The target is an acyl carrier protein from Bacteroidota, a small protein of the kind that ferries growing fatty acid chains between enzymes. Its site is a patch of helices and adjoining loops, where acidic side chains lie among hydrophobic ones.

Target sequence: MEKQELIAKINEVLAEEFEVEIEDITPEANIKSTLMLDSLSLVDMVALIESEFGVKIKGTEVSSILTFEALYDFIYERLA

The binder is an antibody Fv, starting from: VH: QVQLVQSGAEVKKPGASVKVSCKASGYTFTDNYFHWVRQAPGQGLEYMGWIELSDGDTNYAQKFQGRVTMTRDTSISTVYMEVRRLRSDDTAVYYCATVVELELVWGQGTLVTVSS VL: DIVMTQSPSSLSASVGDRVTITCRASQNVRHSLHWYQHEPGKAPKLLIYAASNLAGGVTSRFSGSGSGTDFTLTISTLQPEDFATYYCLQVSVGSRTFGGGTKVDIK

This is the structural model for those sequences.
Amino acid sequence: MEKQELIAKINEVLAEEFEVEIEDITPEANIKSTLMLDSLSLVDMVALIESEFGVKIKGTEVSSILTFEALYDFIYERLA
Amino acid sequence: QVQLVQSGAEVKKPGASVKVSCKASGYTFTDNYFHWVRQAPGQGLEYMGWIELSDGDTNYAQKFQGRVTMTRDTSISTVYMEVRRLRSDDTAVYYCATVVELELVWGQGTLVTVSS
Amino acid sequence: DIVMTQSPSSLSASVGDRVTITCRASQNVRHSLHWYQHEPGKAPKLLIYAASNLAGGVTSRFSGSGSGTDFTLTISTLQPEDFATYYCLQVSVGSRTFGGGTKVDIK
């Protein structure tokens, strides 16, 4: 799957689940503030990524995934 | 190995205020959310709100708007929850909680008793 | 705030029974629904997150299902340690609300 196609799919899934405008999901944007996540809802985003893409994000890894670009890279590297 | 230790039990009269502390250890006290939940005797769990450590931003459940203030002191790794204008139905065990590395951690609870 | 209606408020069951508990949200919360177990004298314990995901260390006798407004917690074969009160918590955008709880008592 091409990276741009993956990115489009990730954004569509996140926008629907977290009720945000897809236009607000940009590579440099902060995930928590954009999706309005607190620590309880962060676990739900991790579950959604695993469910939709088969990529598990470990607790030790989640702190380094701050922007959507980092999330895209994380997922792409584990699908490629 | 993250631990949340809350301040001790308190007895208050109606109309007073109470401030409960929640001190974190075994954790870098920076970029996280701390949640507050209470349970009155014989009642269910009730979500009160959260505070974000990085900037002190808060979000309060509608029932508690105007009566609850949450603050933090990052220099001593502590968050605070204050309830003002206490009523007898504010008698409850108050819990702080946070999520670290996708694992939920709770404080031991603080009993606040409001009696005339 | 989103209202969570949990049912039943209490039930009596025997060891070995299959138990189901439901929560209904007043509006669509997608999959943003947790289930907690609460024993007197202890802190609440997370069982299920994102409607259907089993939390670490939780026995597979627990399962969650549903999305949108209707959610179910199932205990496939009730054990003595499962007699507790169970709560749903919605964690959708902008709010957090517990259901009223379901007390599961021994028959």

Binder residues carry H: for the heavy chain or L: for the light chain, and target residues have no prefix. Numbering runs sequentially along each chain. Every structure here, and every gain, loss or tie, is a computed estimate rather than a measurement.

Q: L:A50, in CDR-L2, rests against D44 and hydrogen-bonds to it through its backbone. How would you characterise the predicted binding outcome of L:A50G?

A: Impaired binding, so the starting design remains the running best. Glycine keeps the hydrogen bond but loses the packing, and other contacts shift, with H:W50 leaving D38. The missing methyl group and a floppier backbone probably both contribute.

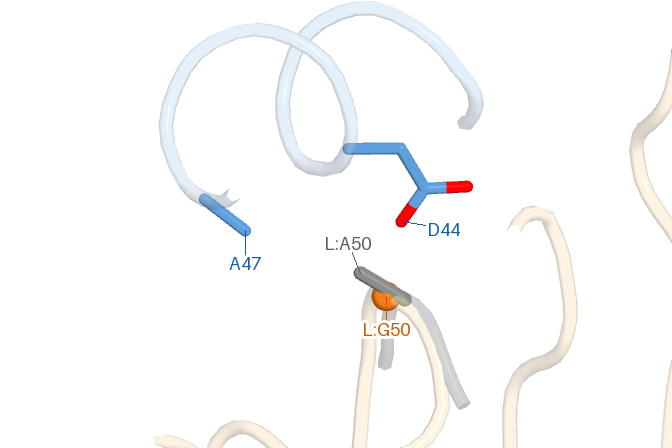
L:A50G near D44 and A47, with the old side chain in gray, the new one in orange and target residues in blue. Dashes in these pictures mark polar contacts in a single prediction; a bond that most other predictions lack is treated as absent in the text.

Q: L:S32, in CDR-L1, only grazes E17 and D44. Is binding predicted to be tighter or looser after L:S32M?

A: Tighter, and the substitution is carried forward. Methionine lies against F18 and S41. Its long, flexible, nonpolar side chain seems to fill space that serine cannot reach.

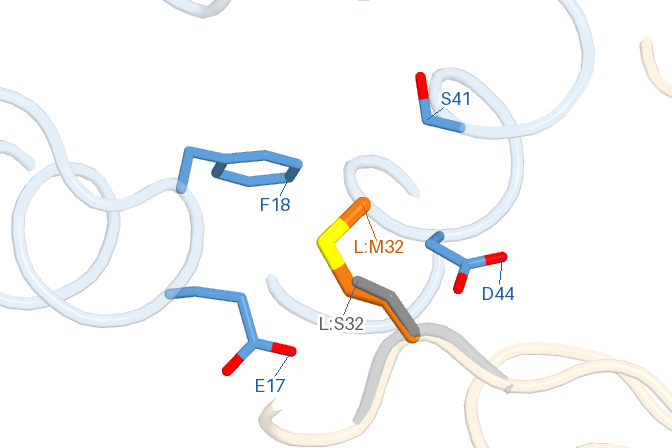
L:S32M with E17, F18, S41 and D44.

Q: H:V99, in CDR-H3, sits against S39. Is H:V99T expected to undermine what the running best does well?

A: Yes, severely. No reliable pose emerges, so there are no new contacts to read. Threonine is nearly the same shape as valine, which suggests that a hydroxyl is unwelcome here.

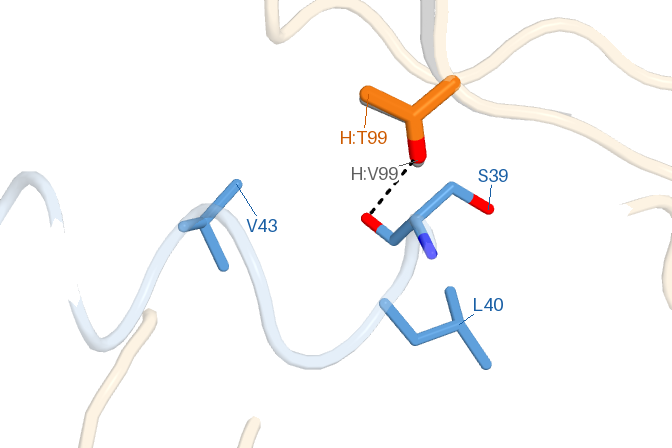
H:V99T with S39, L40 and V43.

Q: H:Y33, in CDR-H1, touches D38 and S39 and hydrogen-bonds to the L37 backbone. H:E52, in CDR-H2, has no lasting contact. L:R30, in CDR-L1, forms a salt bridge and a hydrogen bond with E16 and touches E17 and E19. With H:Y33A, H:E52Y and L:R30K, would the modelled complex be more or less stable?

A: Much less stable. H:Y52 reaches K32 and takes over the bond to L37, while H:A33 stays by D38 and S39. L:K30 pairs with E19 but lets go of E16. That loss may matter, though this round cannot separate the substitutions.

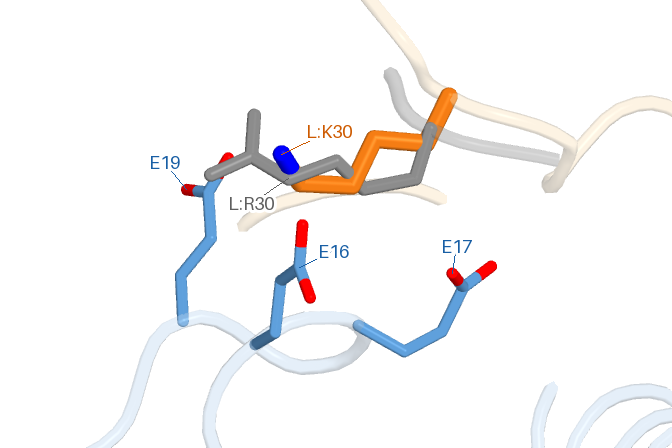
L:R30K with E16, E17 and E19.

Q: H:L102, in CDR-H3, nestles among V43, V46, G59 and V62. L:R30 engages E16, E17 and E19, and L:M32 touches F18 and S41. Is combining H:L102M, L:R30K and L:M32V predicted to improve on the running best?

A: No, it is a large step backward, with no trustworthy pose. Altering both hydrophobic contacts and a charged one may be too much, but no single substitution can be blamed.

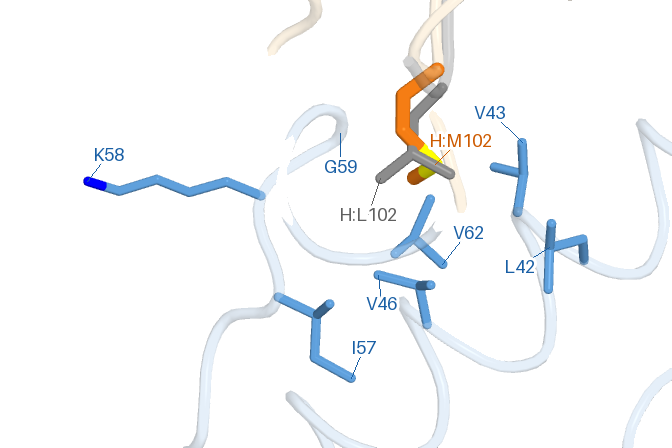
H:L102M with target residues including V43, V46, G59 and V62.

Q: The framework residue L:Y49 lies against V43 and A47. What is the predicted binding outcome of L:Y49W?

A: Greatly impaired binding. The binder can no longer be placed with confidence. Tryptophan is still aromatic, but its larger ring system may not fit against this helix.

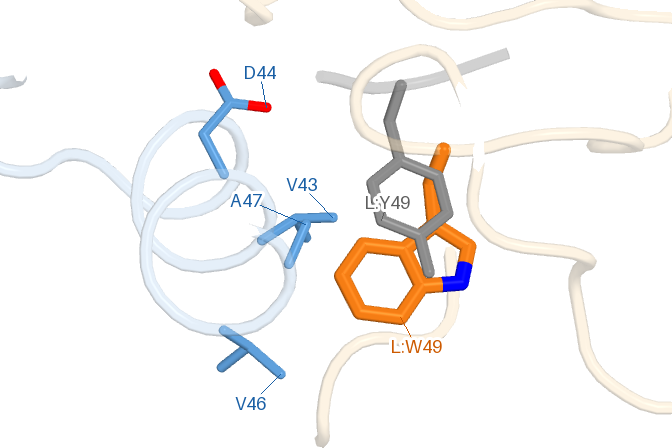
L:Y49W with V43, D44, V46 and A47.

Q: H:H35, in CDR-H1, touches D38 and L40 and hydrogen-bonds to S39. H:E101, in CDR-H3, rests on G59 and T60, and L:Y49 covers V43 and A47. Should we expect tighter or looser binding after H:H35N, H:E101V and L:Y49K?

A: Far looser, by prediction, and the pose is again uncertain. Lysine seems a poor partner for the nonpolar V43 and A47, though either heavy-chain substitution could also be responsible.

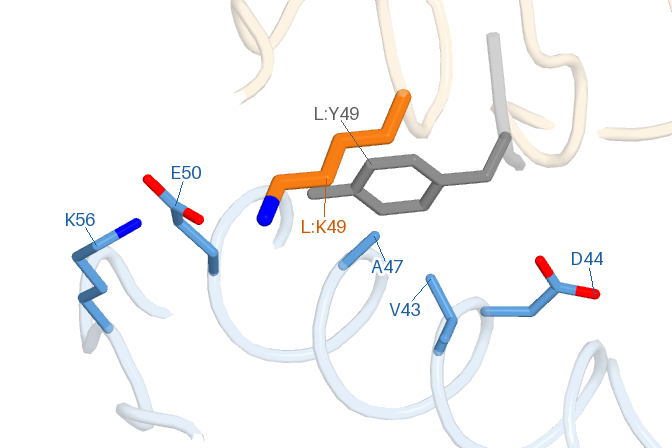
L:Y49K with V43, D44, A47, E50 and K56.

Q: L:R96, in CDR-L3, forms a salt bridge with D38 and a hydrogen bond with S41. Does L:R96S undermine the running best in the prediction?

A: Yes, it does. Serine makes neither interaction and merely brushes L40, while H:W50 loses D38 and L:V93 loses F18. It is probably too short to reach the D38 carboxylate.

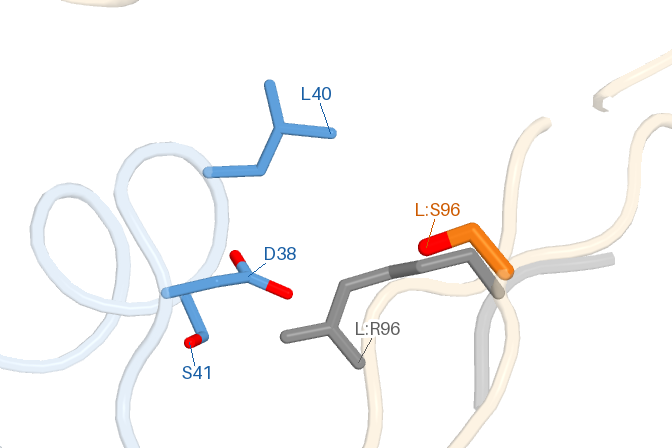
L:R96S with D38, L40 and S41.

Q: H:N32, in CDR-H1, makes only glancing contact with S39. If H:N32H went in, would the computed complex be more or less stable?

A: About equally stable, and the running best stays as it is. Histidine finds no steady partner, so this side chain appears to contribute little to the interface.

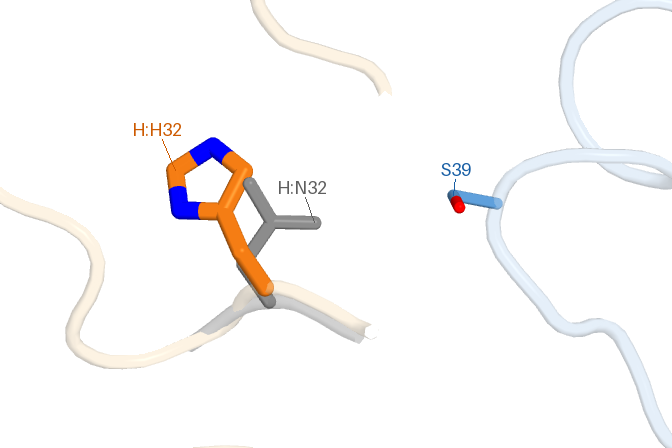
H:N32H with S39.

Q: H:E52 has no lasting contact, L:V93 in CDR-L3 touches F18 and M36, and L:R96 bonds to D38 and S41. Is the variant with H:E52S, L:V93I and L:R96Y a predicted improvement?

A: No, it falls far behind. H:S52 stays out of contact, L:I93 trades F18 for L37, and L:Y96 hydrogen-bonds to D38 and leans on L40. Meanwhile H:H35 loses D38, S39 and L40. The larger light-chain residues may crowd it out, although their separate effects are unknown.

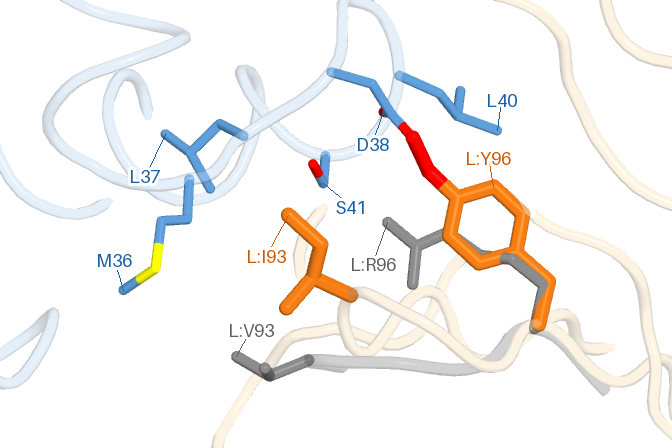
L:V93I and L:R96Y with M36, L37, D38, L40 and S41, the old binder overlaid on the new pose.

Q: L:R30 bonds to both the side chain and backbone of E16 and touches E17 and E19. How would you characterise predicted binding after L:R30W?

A: Impaired. Tryptophan touches all three glutamates and hydrogen-bonds to E19, but the bonds to E16 disappear. L:H31 also stops packing against E17, and L:R96 loses its bond to S41. A bulky, mostly nonpolar ring probably suits this acidic patch poorly.

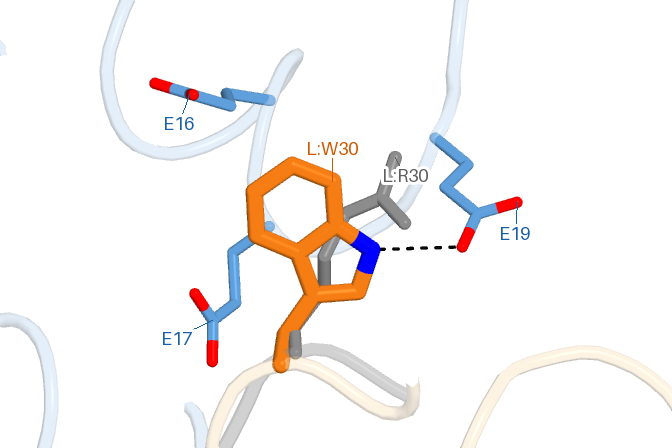
L:R30W with E16, E17 and E19.

Q: H:L102 contacts V43, V46, G59 and V62. Is modelled binding tighter or looser after H:L102I?

A: Much looser. Isoleucine keeps V43 and G59 but misses V46 and V62, and L:R96 loses its bond to S41. It branches closer to the backbone than leucine, which likely keeps it from filling this hydrophobic hollow.

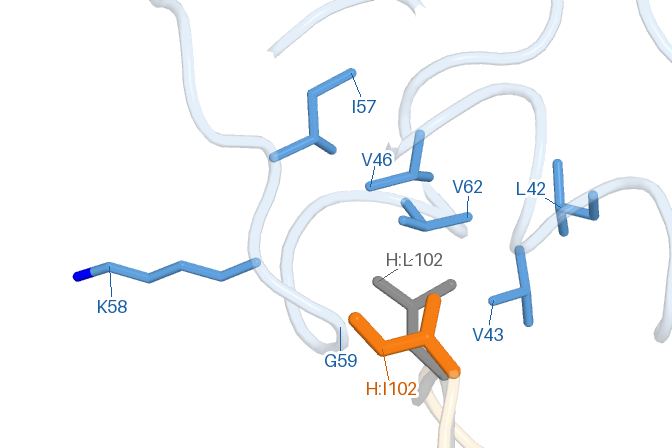
H:L102I with target residues including V43, V46, G59 and V62.

Q: L:L33, in CDR-L1, scarcely meets D44. Is L:L33F predicted to undermine the running best?

A: No, it builds on it and is carried forward. L:F33 hydrogen-bonds to D44 through its backbone. The ring itself makes no evident target contact, so it may act by positioning the loop from within the antibody.

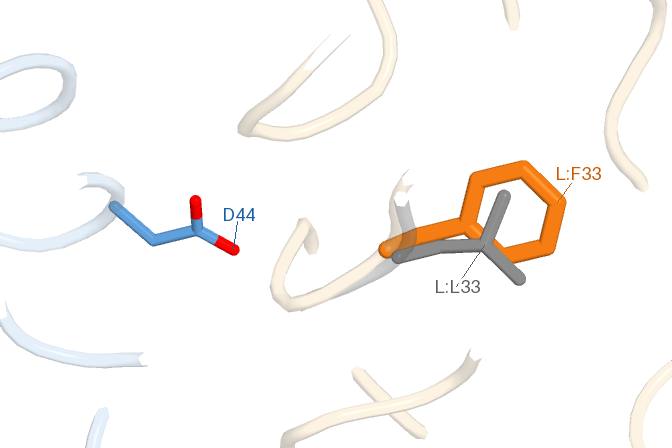
L:L33F with D44.

Q: H:Y33 contacts L37, D38 and S39. L:R30 now forms salt bridges with E16 and E19, and L:R96 forms one with D38. With H:Y33N, L:R30H and L:R96H, would the modelled complex be more or less stable?

A: More stable, and all three are carried forward. H:N33 gives up L37 but hydrogen-bonds to K32 and S39, while H:D31 and H:E52 gain salt bridges to K32. L:H30 lies along the glutamates and hydrogen-bonds to E19, and L:H96 hydrogen-bonds to D38. The new network around K32 may outweigh the lost arginine salt bridges, but the credit belongs to the set.

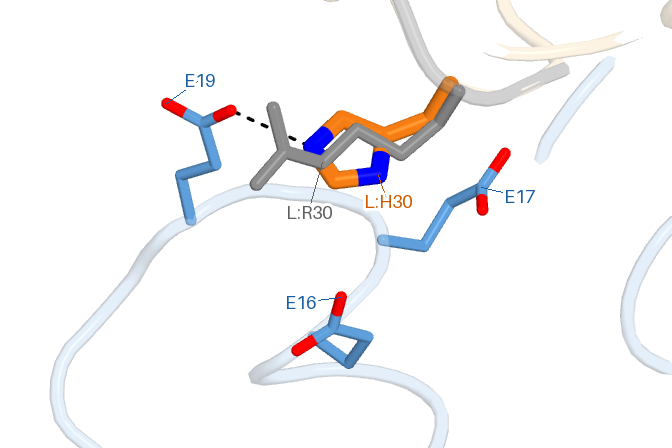
L:R30H with E16, E17 and E19.

Q: H:L102 still sits among V43, V46, G59 and V62. Would you expect H:L102V to improve on the running best?

A: No, it is a predicted step backward. Like isoleucine, valine reaches only V43 and G59, and H:V99 also loses touch with V43. Both replacements branch early, supporting the idea that leucine's shape matters beyond its hydrophobicity.

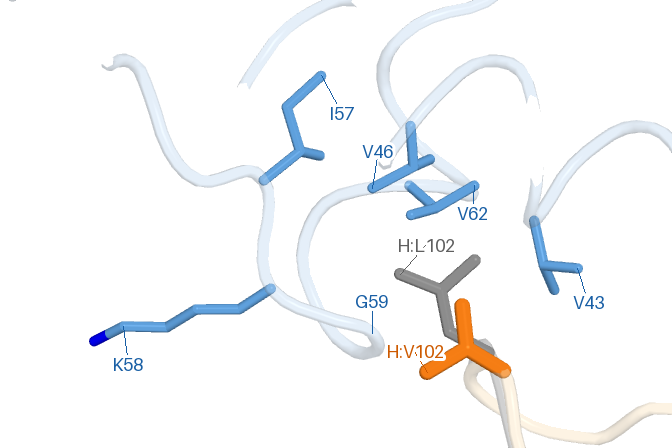
H:L102V with target residues including V43, V46, G59 and V62.

Q: L:F33 hydrogen-bonds to D44 through its backbone. What binding outcome is computed for L:F33K?

A: Impaired binding. Lysine forms no salt bridge with D44 and hardly touches it. The backbone bond goes, as does the packing of L:M32 on D44. This fits a structural role that phenylalanine serves better than leucine or lysine.

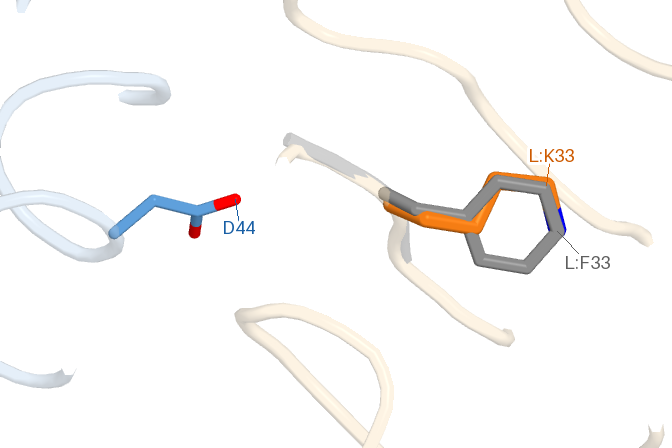
L:F33K with D44.

Q: L:V93 now touches only M36. Is predicted binding tighter or looser after L:V93A?

A: Neither, really, so valine stays. Alanine still reaches M36, suggesting that a small nonpolar side chain is enough.

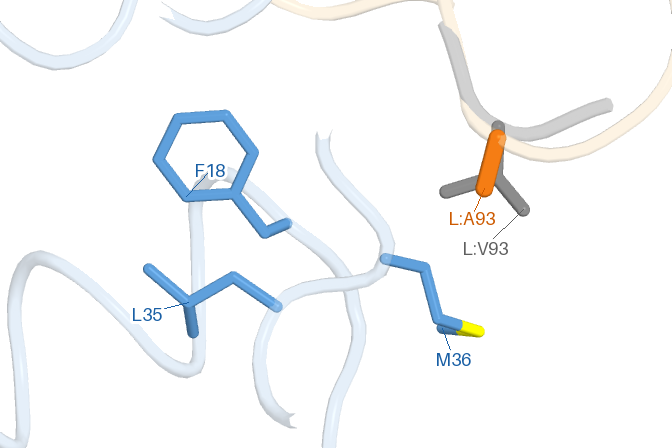
L:V93A with F18, L35 and M36.

The best design overall carries H:Y33N, L:R30H, L:S32M, L:L33F and L:R96H. It is predicted to bind far better than the starting design, with a confidently modelled interface.

Its sequence is: VH: QVQLVQSGAEVKKPGASVKVSCKASGYTFTDNNFHWVRQAPGQGLEYMGWIELSDGDTNYAQKFQGRVTMTRDTSISTVYMEVRRLRSDDTAVYYCATVVELELVWGQGTLVTVSS VL: DIVMTQSPSSLSASVGDRVTITCRASQNVHHMFHWYQHEPGKAPKLLIYAASNLAGGVTSRFSGSGSGTDFTLTISTLQPEDFATYYCLQVSVGSHTFGGGTKVDIK

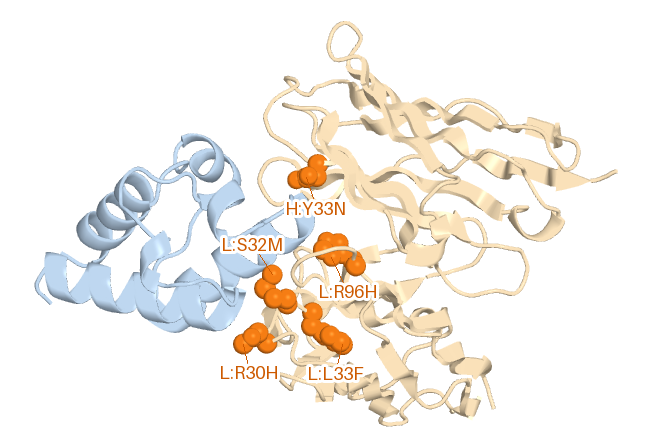
The final complex, with the target in pale blue, the binder in pale orange and side chains that differ from the start as orange spheres.

Against this target, the predictions favor closely fitted hydrophobic contacts: leucine at H:102 for V43, V46 and V62, valine at H:99 by L40, tyrosine at L:49 over V43 and A47, and methionine at L:32 against F18. They also favor hydrogen-bond donors facing the acidic residues. L:H30 and L:H31 meet E19 and E17, L:H96 meets D38, and L:H34 joins the backbones of L:F33 and L:A50 around D44. Nearby, H:N33 and H:H35 hold S39, while H:D31 and H:E52 pair with K32. The histidines at L:30 and L:96 and the asparagine at H:33 are supported only as a group.

The predictions tolerate histidine at H:32 and alanine at L:93. They disfavor early branching at H:102, a hydroxyl at H:99, tryptophan at L:30 or L:49, glycine at L:50, serine at L:96 and lysine at L:33. Although the site is acidic, they favor shape and well-placed hydrogen bonds over simply adding positive charge.